Student: This site on a Staphylococcaceae phage tail protein is mostly helical, with greasy side chains lying among acidic ones. How does a nanobody cover the first kind without burying the second unpaired?

The target sequence: MAKQTRKITLLINDKEETFFSNFSPAKNIFKAQKLFSRLEAEPEKEMEVIEEILDFIAKDVYNAEFTKDDILEGIDSADFMEELQIQLMLVMTRDVEGLKKQALQAQQ

The starting nanobody: QVQLAETGGGLVQPGGARTLSCAASESILEFLTVGWYRQAPGKPRELVAEISVKGKLKYGDSLKGRFTISRDNAANTVNLQMNNLAPEDTALYYCNARNDLFSGGKEYWGQGTQVTVSS

Computed backbone of the complex, before any changes:
């Protein structure tokens, strides 16, 4: 079901392009959680953490299919902040389901 | 463009119950802070209930205990259970979604669903 598909749509050269993250290693969960926690603990450093989040999304989540500058240029400024939150949550939520399948609690 | 839709409104007797449901045109509600607001004619819009991405709950004054907000991530909805309804609960009820991690940003609002409590 596509409800938890990790994807992002960016405007590149006046066209919307959608990129997918079909595999995200478990280390991405920990990195996303660390970034999330830093925002809560250090709100005065929000802009610095945003730069790290952009690098994380572009490089680690979407395997460098686009750059952080592509994100900055390809999302309307009115939508930018909620898109960042959605992208972080997609990494943590989707991979939590995968971790459940790897746990010793085998179920059908 | 993300759109929010409320369902579950209508006419209800005093003392009755009703569940409102908020859905989004995309499956994003579980990733955002979602809230229910209401506005009666001639009154300002006020918070009814809100649930953060971590599950933190916030209720309007005197509504906790009668109203309960919850997420149904399998259905991609956020629901408001309203109990012991009274005429003063008559209002247009709106769903709202926003980020709660970053400063600023866009809020999404639904068109609202009317709840009318008649005696």
């Amino acid at each position: 079901m596509a409800k938890q598909t990790r994807k992002i749509t960016l405007l590149i050269n006046d066209k919307e392009e959608t990129f997918f993250s079909n595999f995200s290693p478990a280390k991405n969960i920990f990195k996303a959680q660390k970034l999330f926690s830093r925002l809560e603990a250090e709100p005065e450093k929000e802009m610095e953490v945003i730069e790290e989040i952009l690098d994380f999304i572009a490089k680690d989540v979407y395997n460098a299919e686009f750059t952080k500058d592509d994100i900055l240029e390809g999302i309307d400024s009115a939508d930018f902040m909620e898109e960042l939150q959605i992208q972080l949550m997609l990494v943590m939520t989707r991979d939590v389901e995968g971790l459940k399948k790897q746990a010793l609690q085998a179920q059908q | 463009q993300v759109q929010l839709a409320e369902t579950g409104g209508g006419l209800v007797q005093p003392g009755g119950a009703r569940t409102l449901s908020c859905a989004a045109s995309e499956s994003i509600l579980e990733f955002l802070t979602v809230g229910w607001y209401r506005q009666a004619p001639g009154k300002p819009r006020e918070l009814v209930a809100e649930i953060s991405v971590k599950g933190k709950l916030k209720y309007g004054d005197s509504l906790k205990g009668r109203f309960t907000i919850s997420r149904d991530n399998a259905a991609n909805t956020v629901n408001l259970q309203m109990n012991n309804l009274a005429p003063e609960d008559t209002a247009l009820y709106y769903c709202n979604a926003r980020n709660d991690l970053f400063s600023g940003g866009k809020e999404y609002w639904g068109q609202g669903t009317q709840v009318t409590v008649s005696s």

Tutor: We can follow that step by step, comparing each variant with the incumbent, the best design so far. Nothing here is made or assayed; structures and binding effects alike are predictions. Numbering is sequential along each chain, not an antibody scheme. Changes are always in the binder, and the partners they touch belong to the target.

Student: The first step is L101F/F102T/S103D, in CDR3. Leu101 lies against the target's Phe36, Leu39 and Gln85. Phe102 sits among Leu39, Glu46, Ile50, Ile53, Met81, Leu84 and Gln85, and Ser103 hydrogen-bonds to Glu46.

Tutor: It ranks far worse, with no reliable pose. Threonine may underfill that mostly hydrophobic pocket, and aspartate may repel Glu46, but the effects can't be separated.

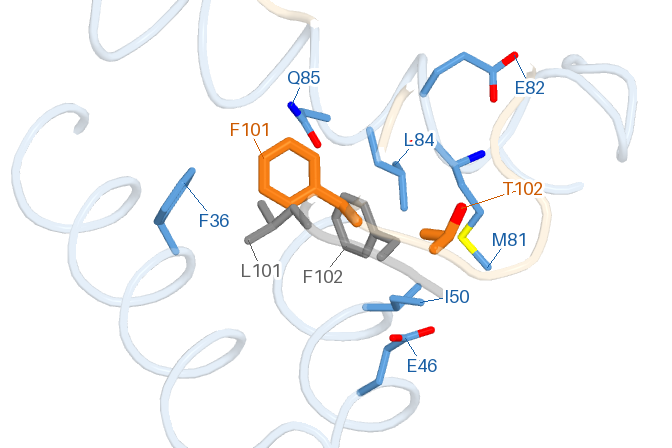
F102T and L101F on the earlier pose near target Phe36, Ile50 and Met81, with old side chains gray, new ones orange and target residues blue. Throughout, dashed lines are the polar contacts of just the one model drawn; the text follows the consensus of the predictions, so the two can differ.

Student: What about F102V alone, in the same pocket?

Tutor: That is predicted to be severely damaging, and again no placement is trustworthy. Valine is hydrophobic too, so the pocket probably needs the ring's size and reach.

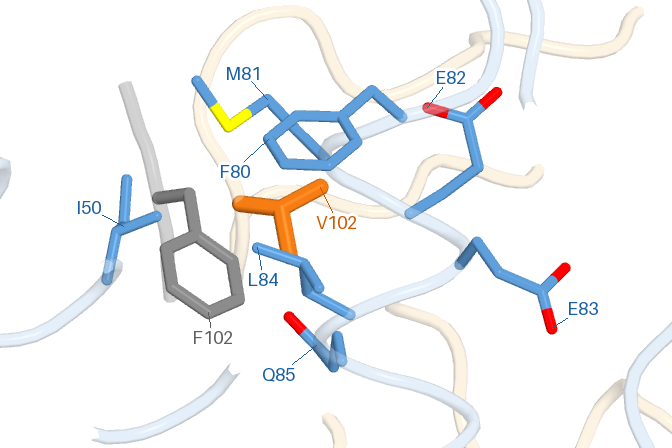
F102V on the earlier pose, near target Ile50, Met81 and Leu84.

Student: Next is E30R in CDR1, where the glutamate only grazes the target's Gln4 and Thr93.

Tutor: The variant ranks worse, and its pose is uncertain. Such faint starting contacts don't explain why.

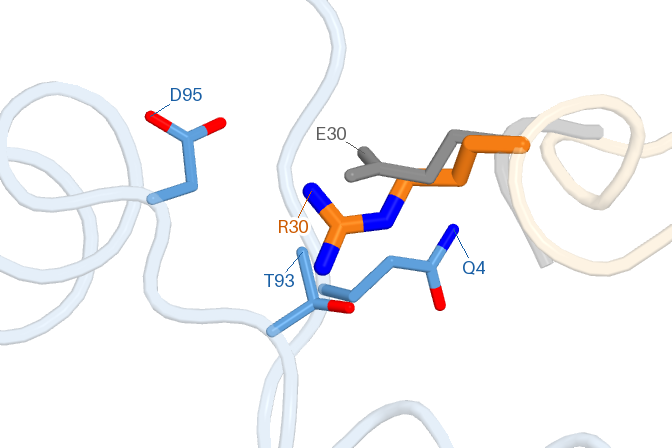
E30R beside target Gln4, Thr93 and Asp95.

Student: And L32Y? This CDR1 leucine brushes the target's Glu82, Gln85 and Ile86.

Tutor: It ranks better and becomes the incumbent. Tyr32 rests against Glu82 and hydrogen-bonds to it, and the binder's Lys106 gains a salt bridge there, although Asp100 loses its bonds to target Gln85. A ring with a hydroxyl plausibly suits an acidic neighbor better than leucine does.

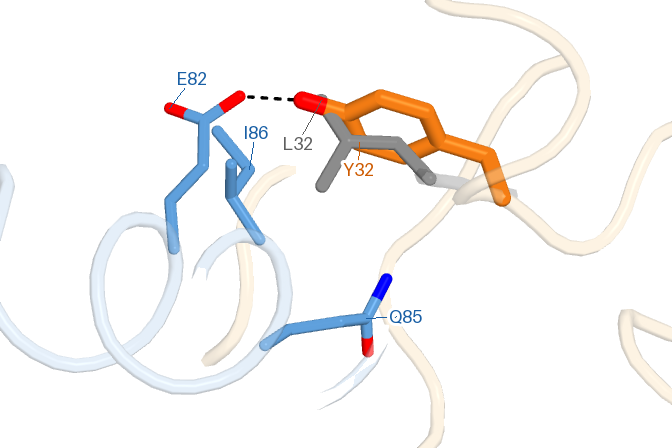
L32Y beside target Glu82, Gln85 and Ile86.

Student: Now E30R/K54L/N99L/E107D. Glu30 skims the target's Thr93 and Arg94, while Lys54 in CDR2 touches Phe36 and forms a salt bridge with Glu40. In CDR3, Asn99 bonds to Met81's backbone and touches Gln85; Glu107 has no lasting partner.

Tutor: The set is predicted to be damaging. Leu54 meets Phe36 and Met92, and Leu99 meets Glu82 and Gln85, but their predecessors' polar bonds vanish. So do the salt bridges of binder Lys106 and the hydrogen bond from Tyr108 to target Glu82. The added packing seems not to repay those losses.

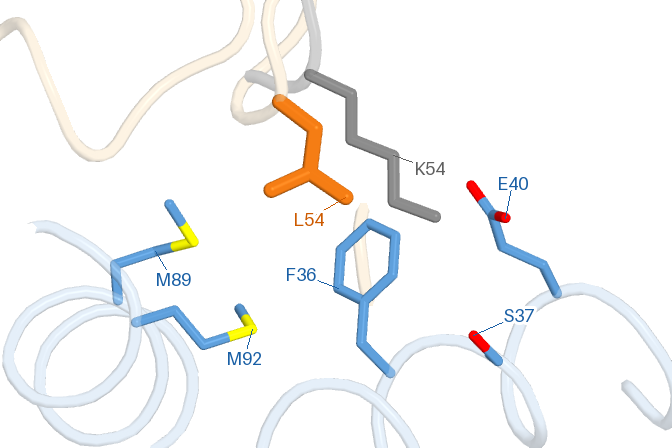
K54L near target Phe36, Glu40 and Met92.

Student: Take F31Y/N99D/L101K/S103Y. Phe31, in CDR1, covers the target's Gln4, Ile86, Met89 and Leu90, with a backbone bond to Gln85. The others keep the partners already described.

Tutor: This ranks far worse, without a credible pose. Lysine in a greasy spot and aspartate near target Glu82 are both suspects, though neither is isolated.

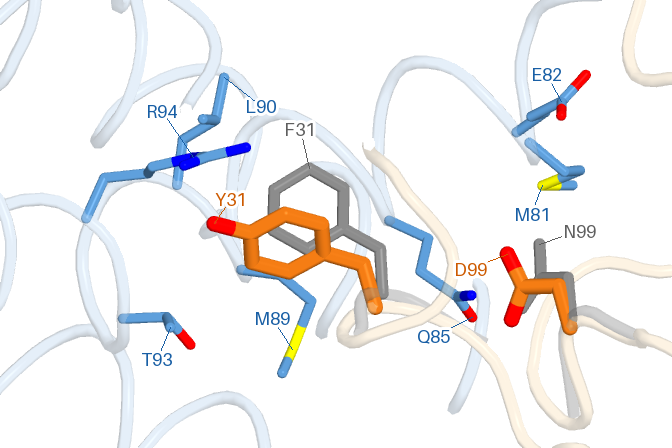
F31Y and N99D on the earlier pose, near target Glu82, Gln85 and Met89.

Student: How does K54V/L101F/F102V/S103G fare? Those positions hold the target's Glu40, Phe36, the pocket and Glu46.

Tutor: Heavy damage is predicted, and the complex can't be placed with confidence. F102V does that alone in the starting design, so we learn little about its companions.

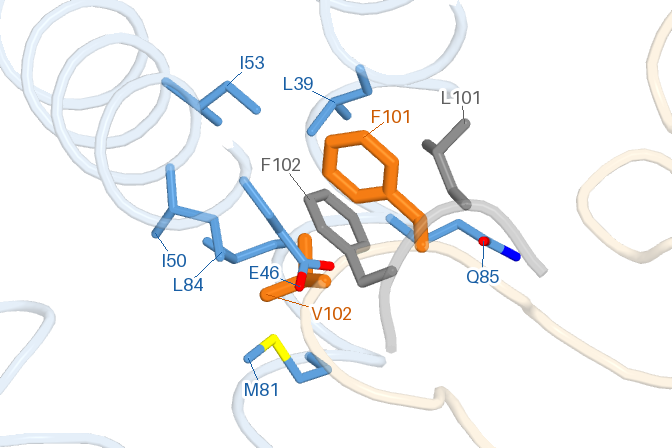
F102V and L101F on the earlier pose, near target Leu39, Ile50 and Leu84.

Student: Then N99T/S103Q/G104S, all in CDR3. Asn99 bonds to the target's Met81 backbone, Ser103 bonds to Glu46, and Gly104 holds nothing steadily.

Tutor: These are predicted to be advantageous and are carried forward. Thr99 lies against Glu82 and Gln85, and Ser104 brushes Met81. Gln103 keeps the backbone bond to Glu46, leans on it and reaches Pro43's backbone. Binder Asp100 also regains its backbone bond to Gln85. The loop may sit more snugly, but no single change earns the credit.

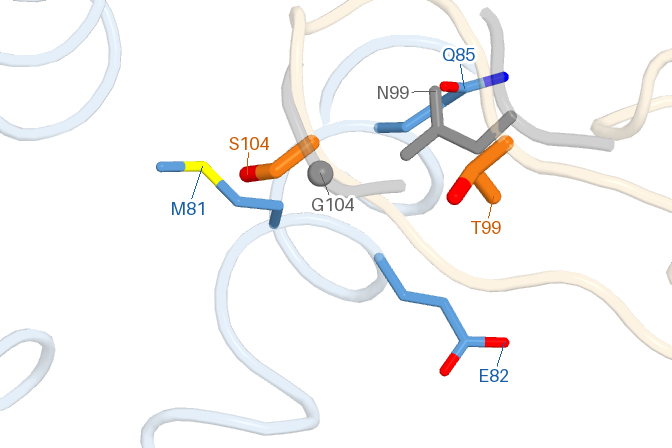
N99T and G104S near target Met81, Glu82 and Gln85.

Student: What of L101V/Q103V/G105Q? Leu101 touches the target's Phe36, Leu39 and Gln85, Gln103 has those new contacts, and Gly105 grazes Met81.

Tutor: It ranks far below the incumbent. Val101 no longer reaches Leu39, Val103 lacks the Pro43 bond, and Gln105 finds no stable partner. Shorter, branched side chains may fit poorly, and replacing glycine could strain the loop.

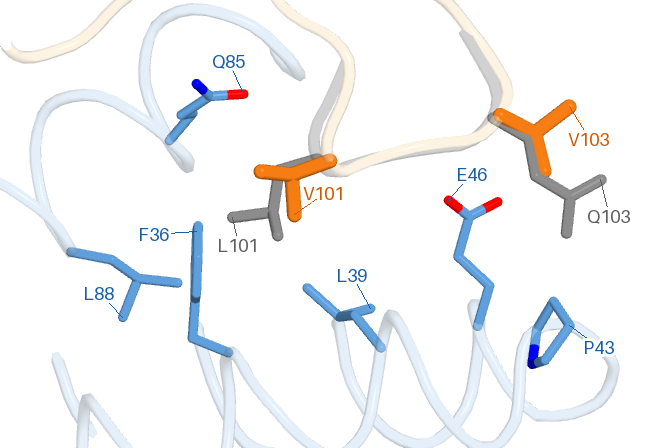
L101V and Q103V near target Leu39, Pro43 and Glu46.

Student: Next, K54L/T99L/Q103S/S104G. Lys54 pairs with the target's Glu40, Thr99 touches Glu82 and Gln85, Gln103 holds Pro43 and Glu46, and Ser104 skims Met81.

Tutor: The ranking is far worse. Leu54 contacts Phe36, Met89 and Met92, but the salt bridge goes, as does the Pro43 bond. Leu99 keeps threonine's partners, yet binder Asp100 and Tyr108 lose their hydrogen bonds, perhaps because leucine crowds that polar patch.

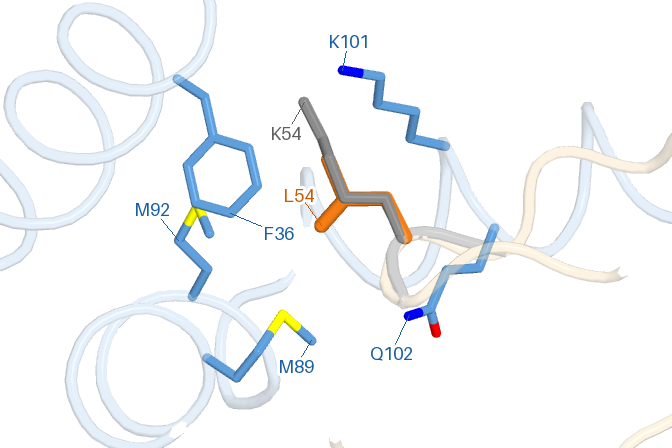
K54L near target Phe36, Met89 and Met92, with the old binder laid onto the new pose.

Student: And K54L/K56T/T99L/S104G? Three of those changes are the same, and Lys56 in CDR2 has no regular target contact.

Tutor: This too is predicted to be strongly damaging. Leu54 touches only Phe36, and Thr56 stays unengaged. Binder Lys106 gains a bond to target Ala78's backbone, but Asp100 and Tyr108 again lose theirs. Keeping Gln103 is no rescue, which casts suspicion on the shared changes.

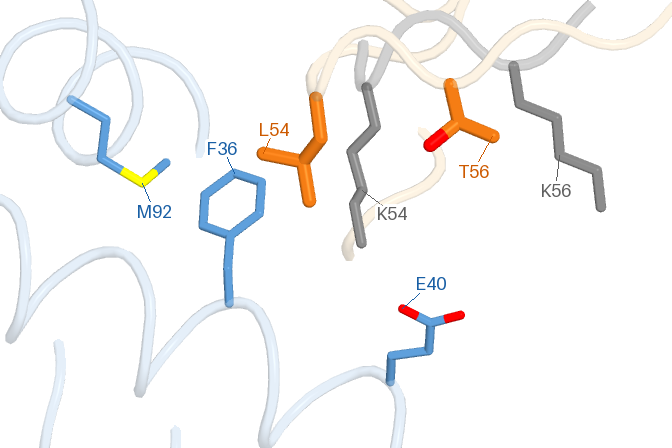
K54L and K56T near target Phe36, Glu40 and Met92.

Student: What does Y32W do? The tyrosine hydrogen-bonds to target Glu82.

Tutor: It ranks far worse. Trp32 touches Glu82 without that bond, and the pose moves, separating binder Lys54 from target Phe36 and binder Leu101 from target Leu39. The position apparently wants tyrosine's shape and hydroxyl more than aromatic bulk.

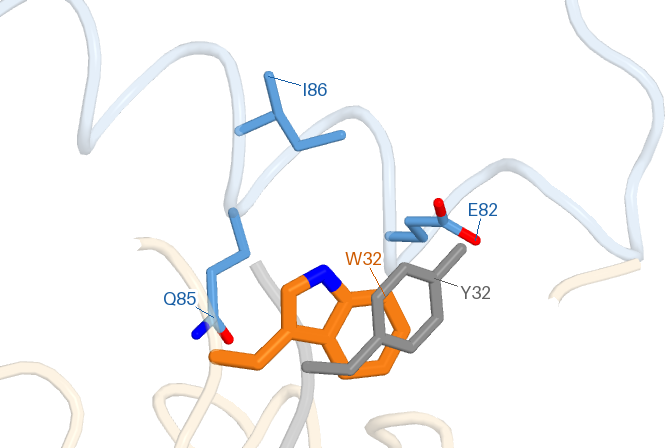
Y32W beside target Glu82, Gln85 and Ile86.

Student: Consider I28T/E30R/V53F/K56G, across CDR1 and CDR2. Ile28 grazes the target's Gln4 and Ile86, Glu30 grazes Met89 and Thr93, Val53 touches Phe36, and Lys56 is free.

Tutor: The combination ranks better, giving a new incumbent. Thr28 hydrogen-bonds to Gln4, while binder Ser27 loses its bond there. Arg30 settles against Thr93 and Phe53 against Met89; Gly56 has no steady contact. Methionine packs well with aromatic rings, which may help. Since E30R alone ranks worse earlier, it is either context-dependent or outweighed here.

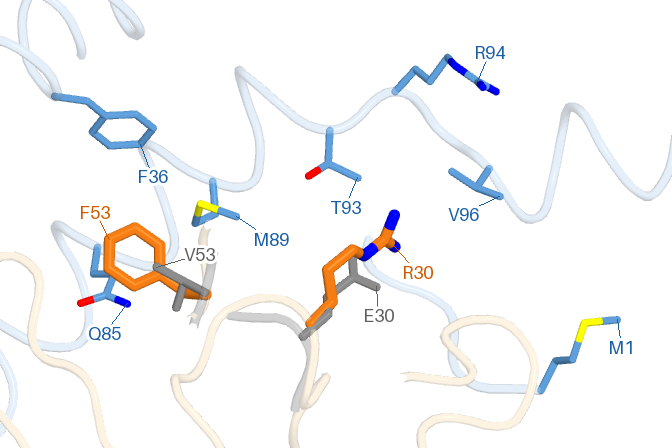
E30R and V53F near target Phe36, Met89 and Thr93.

Student: Now K54I/T99L/Q103S/S104Y, whose old residues meet the target's Glu40, Glu82 and Gln85, Glu46, and, lightly, Met81.

Tutor: Severe damage is predicted, with no dependable pose. Leucine at 99 again accompanies a decline, and tyrosine may crowd the loop, but the cause is unresolved.

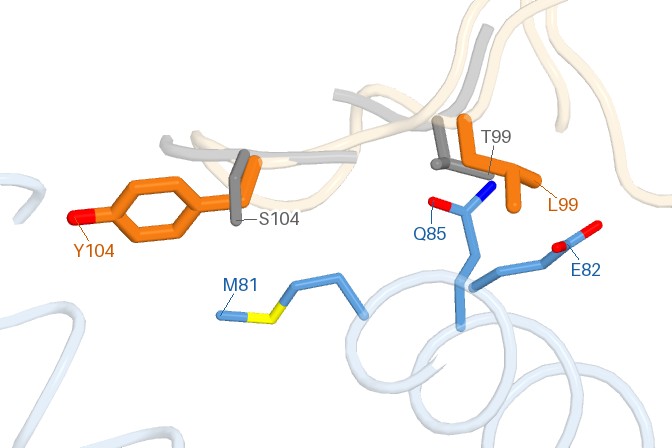
T99L and S104Y near target Met81, Glu82 and Gln85.

Student: What about F31D/D100G/L101V/Y108I? Phe31 covers the target's Ile86, Met89 and Leu90. Its backbone bonds to Gln85, as do those of Asp100 and Leu101, and Tyr108 in CDR3 bonds to Glu82.

Tutor: It ranks far worse and yields no convincing pose. Putting a charge on a hydrophobic patch while removing a hydroxyl from beside Glu82 probably undermines both kinds of contact.

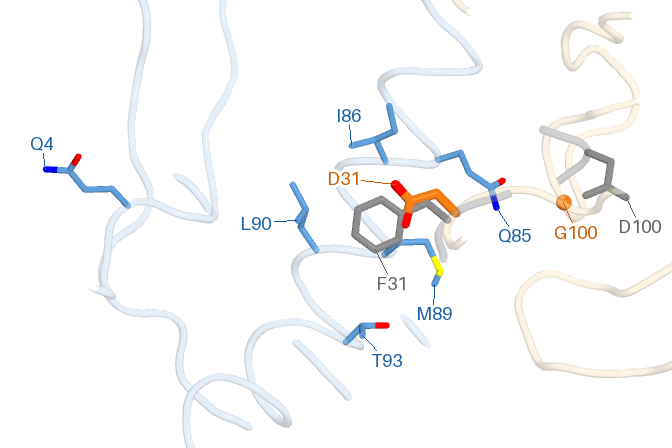
F31D and D100G near target Gln85, Ile86 and Leu90.

Student: Then L101F/F102P/K106R. Leu101 lies by the target's Phe36, Phe102 fills the pocket, and Lys106 in CDR3 pairs with Asp79 and touches Glu82.

Tutor: That ranks worse. The pose shifts so that Phe101 takes over the pocket, leaving Pro102 against Pro43, which supports the idea that the pocket favors a ring. The cost may lie in Arg106 trading the salt bridge for a bond to Ala78's backbone, and binder Phe31 leaving target Leu90.

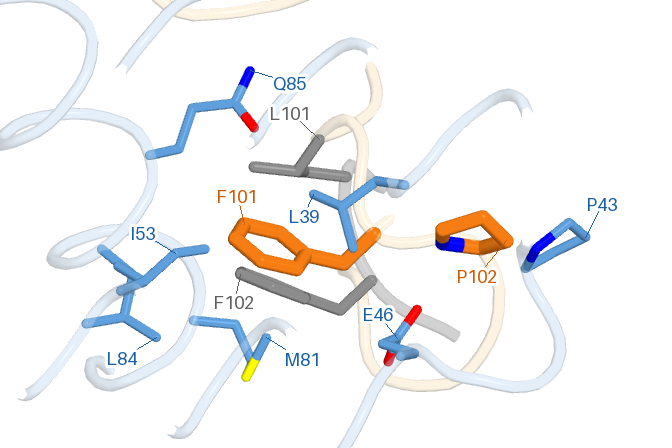
L101F and F102P near target Leu39, Pro43 and Leu84.

Student: And T28I/F53V/K54M/Q103S? Thr28 bonds to the target's Gln4, Phe53 touches Met89, Lys54 pairs with Glu40, and Gln103 holds Glu46.

Tutor: These are predicted to be tolerated: the variant ranks about the same, and the incumbent stays. Ile28 loses Gln4, Val53 still meets Met89, Met54 touches Phe36 and Ser103 bonds to Glu46. New bonds from binder Arg30 to target Thr93, and from binder Lys106 to target Glu82, may compensate. So the Glu40 salt bridge looks dispensable in this setting.

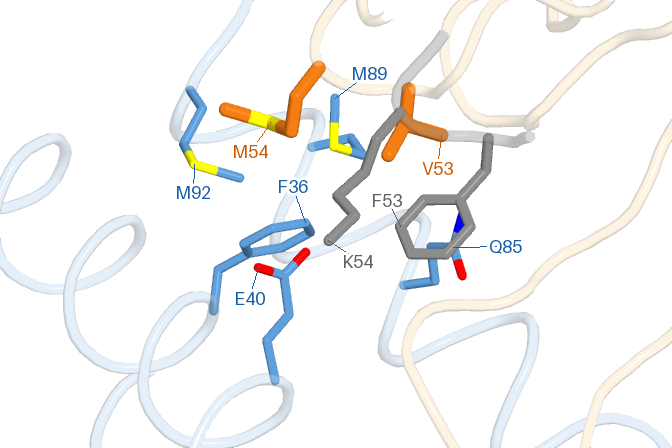
F53V and K54M near target Phe36, Glu40 and Met89.

Student: Which design comes out best overall?

Tutor: The one carrying I28T/E30R/L32Y/V53F/K56G/N99T/S103Q/G104S. It ranks far better than the start, and its predicted interface is confident.

Its sequence: QVQLAETGGGLVQPGGARTLSCAASESTLRFYTVGWYRQAPGKPRELVAEISFKGGLKYGDSLKGRFTISRDNAANTVNLQMNNLAPEDTALYYCNARTDLFQSGKEYWGQGTQVTVSS

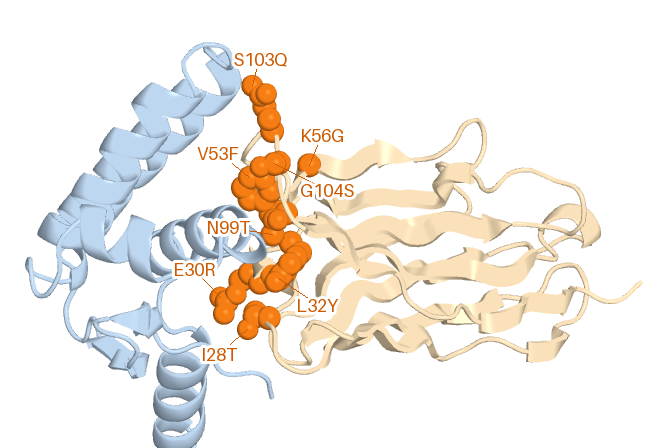
The final complex, with the target pale blue, the binder pale orange and side chains differing from the start as orange spheres.

Student: So what does this target want from a binder?

Tutor: The predictions favor phenylalanine at binder position 102, in the pocket lined by target Leu39, Ile50, Ile53, Met81 and Leu84. Binder Leu101 beside it covers target Phe36, and binder Phe31 covers target Ile86, Met89 and Leu90, while the binder's backbone hydrogen-bonds to Gln85.

The target's acids are best met with polar partners: tyrosines at 32 and 108 for Glu82, lysine at 106 for Asp79, and glutamine or serine at 103 for Glu46. Threonine suits 99, while 28, 53 and 54 appear more flexible.

The predictions argue against leaving the pocket without a ring or putting tryptophan at 32. Less certainly, since these come only in combinations, they disfavor leucine at 99, valine at 101 and charges on the hydrophobic patches.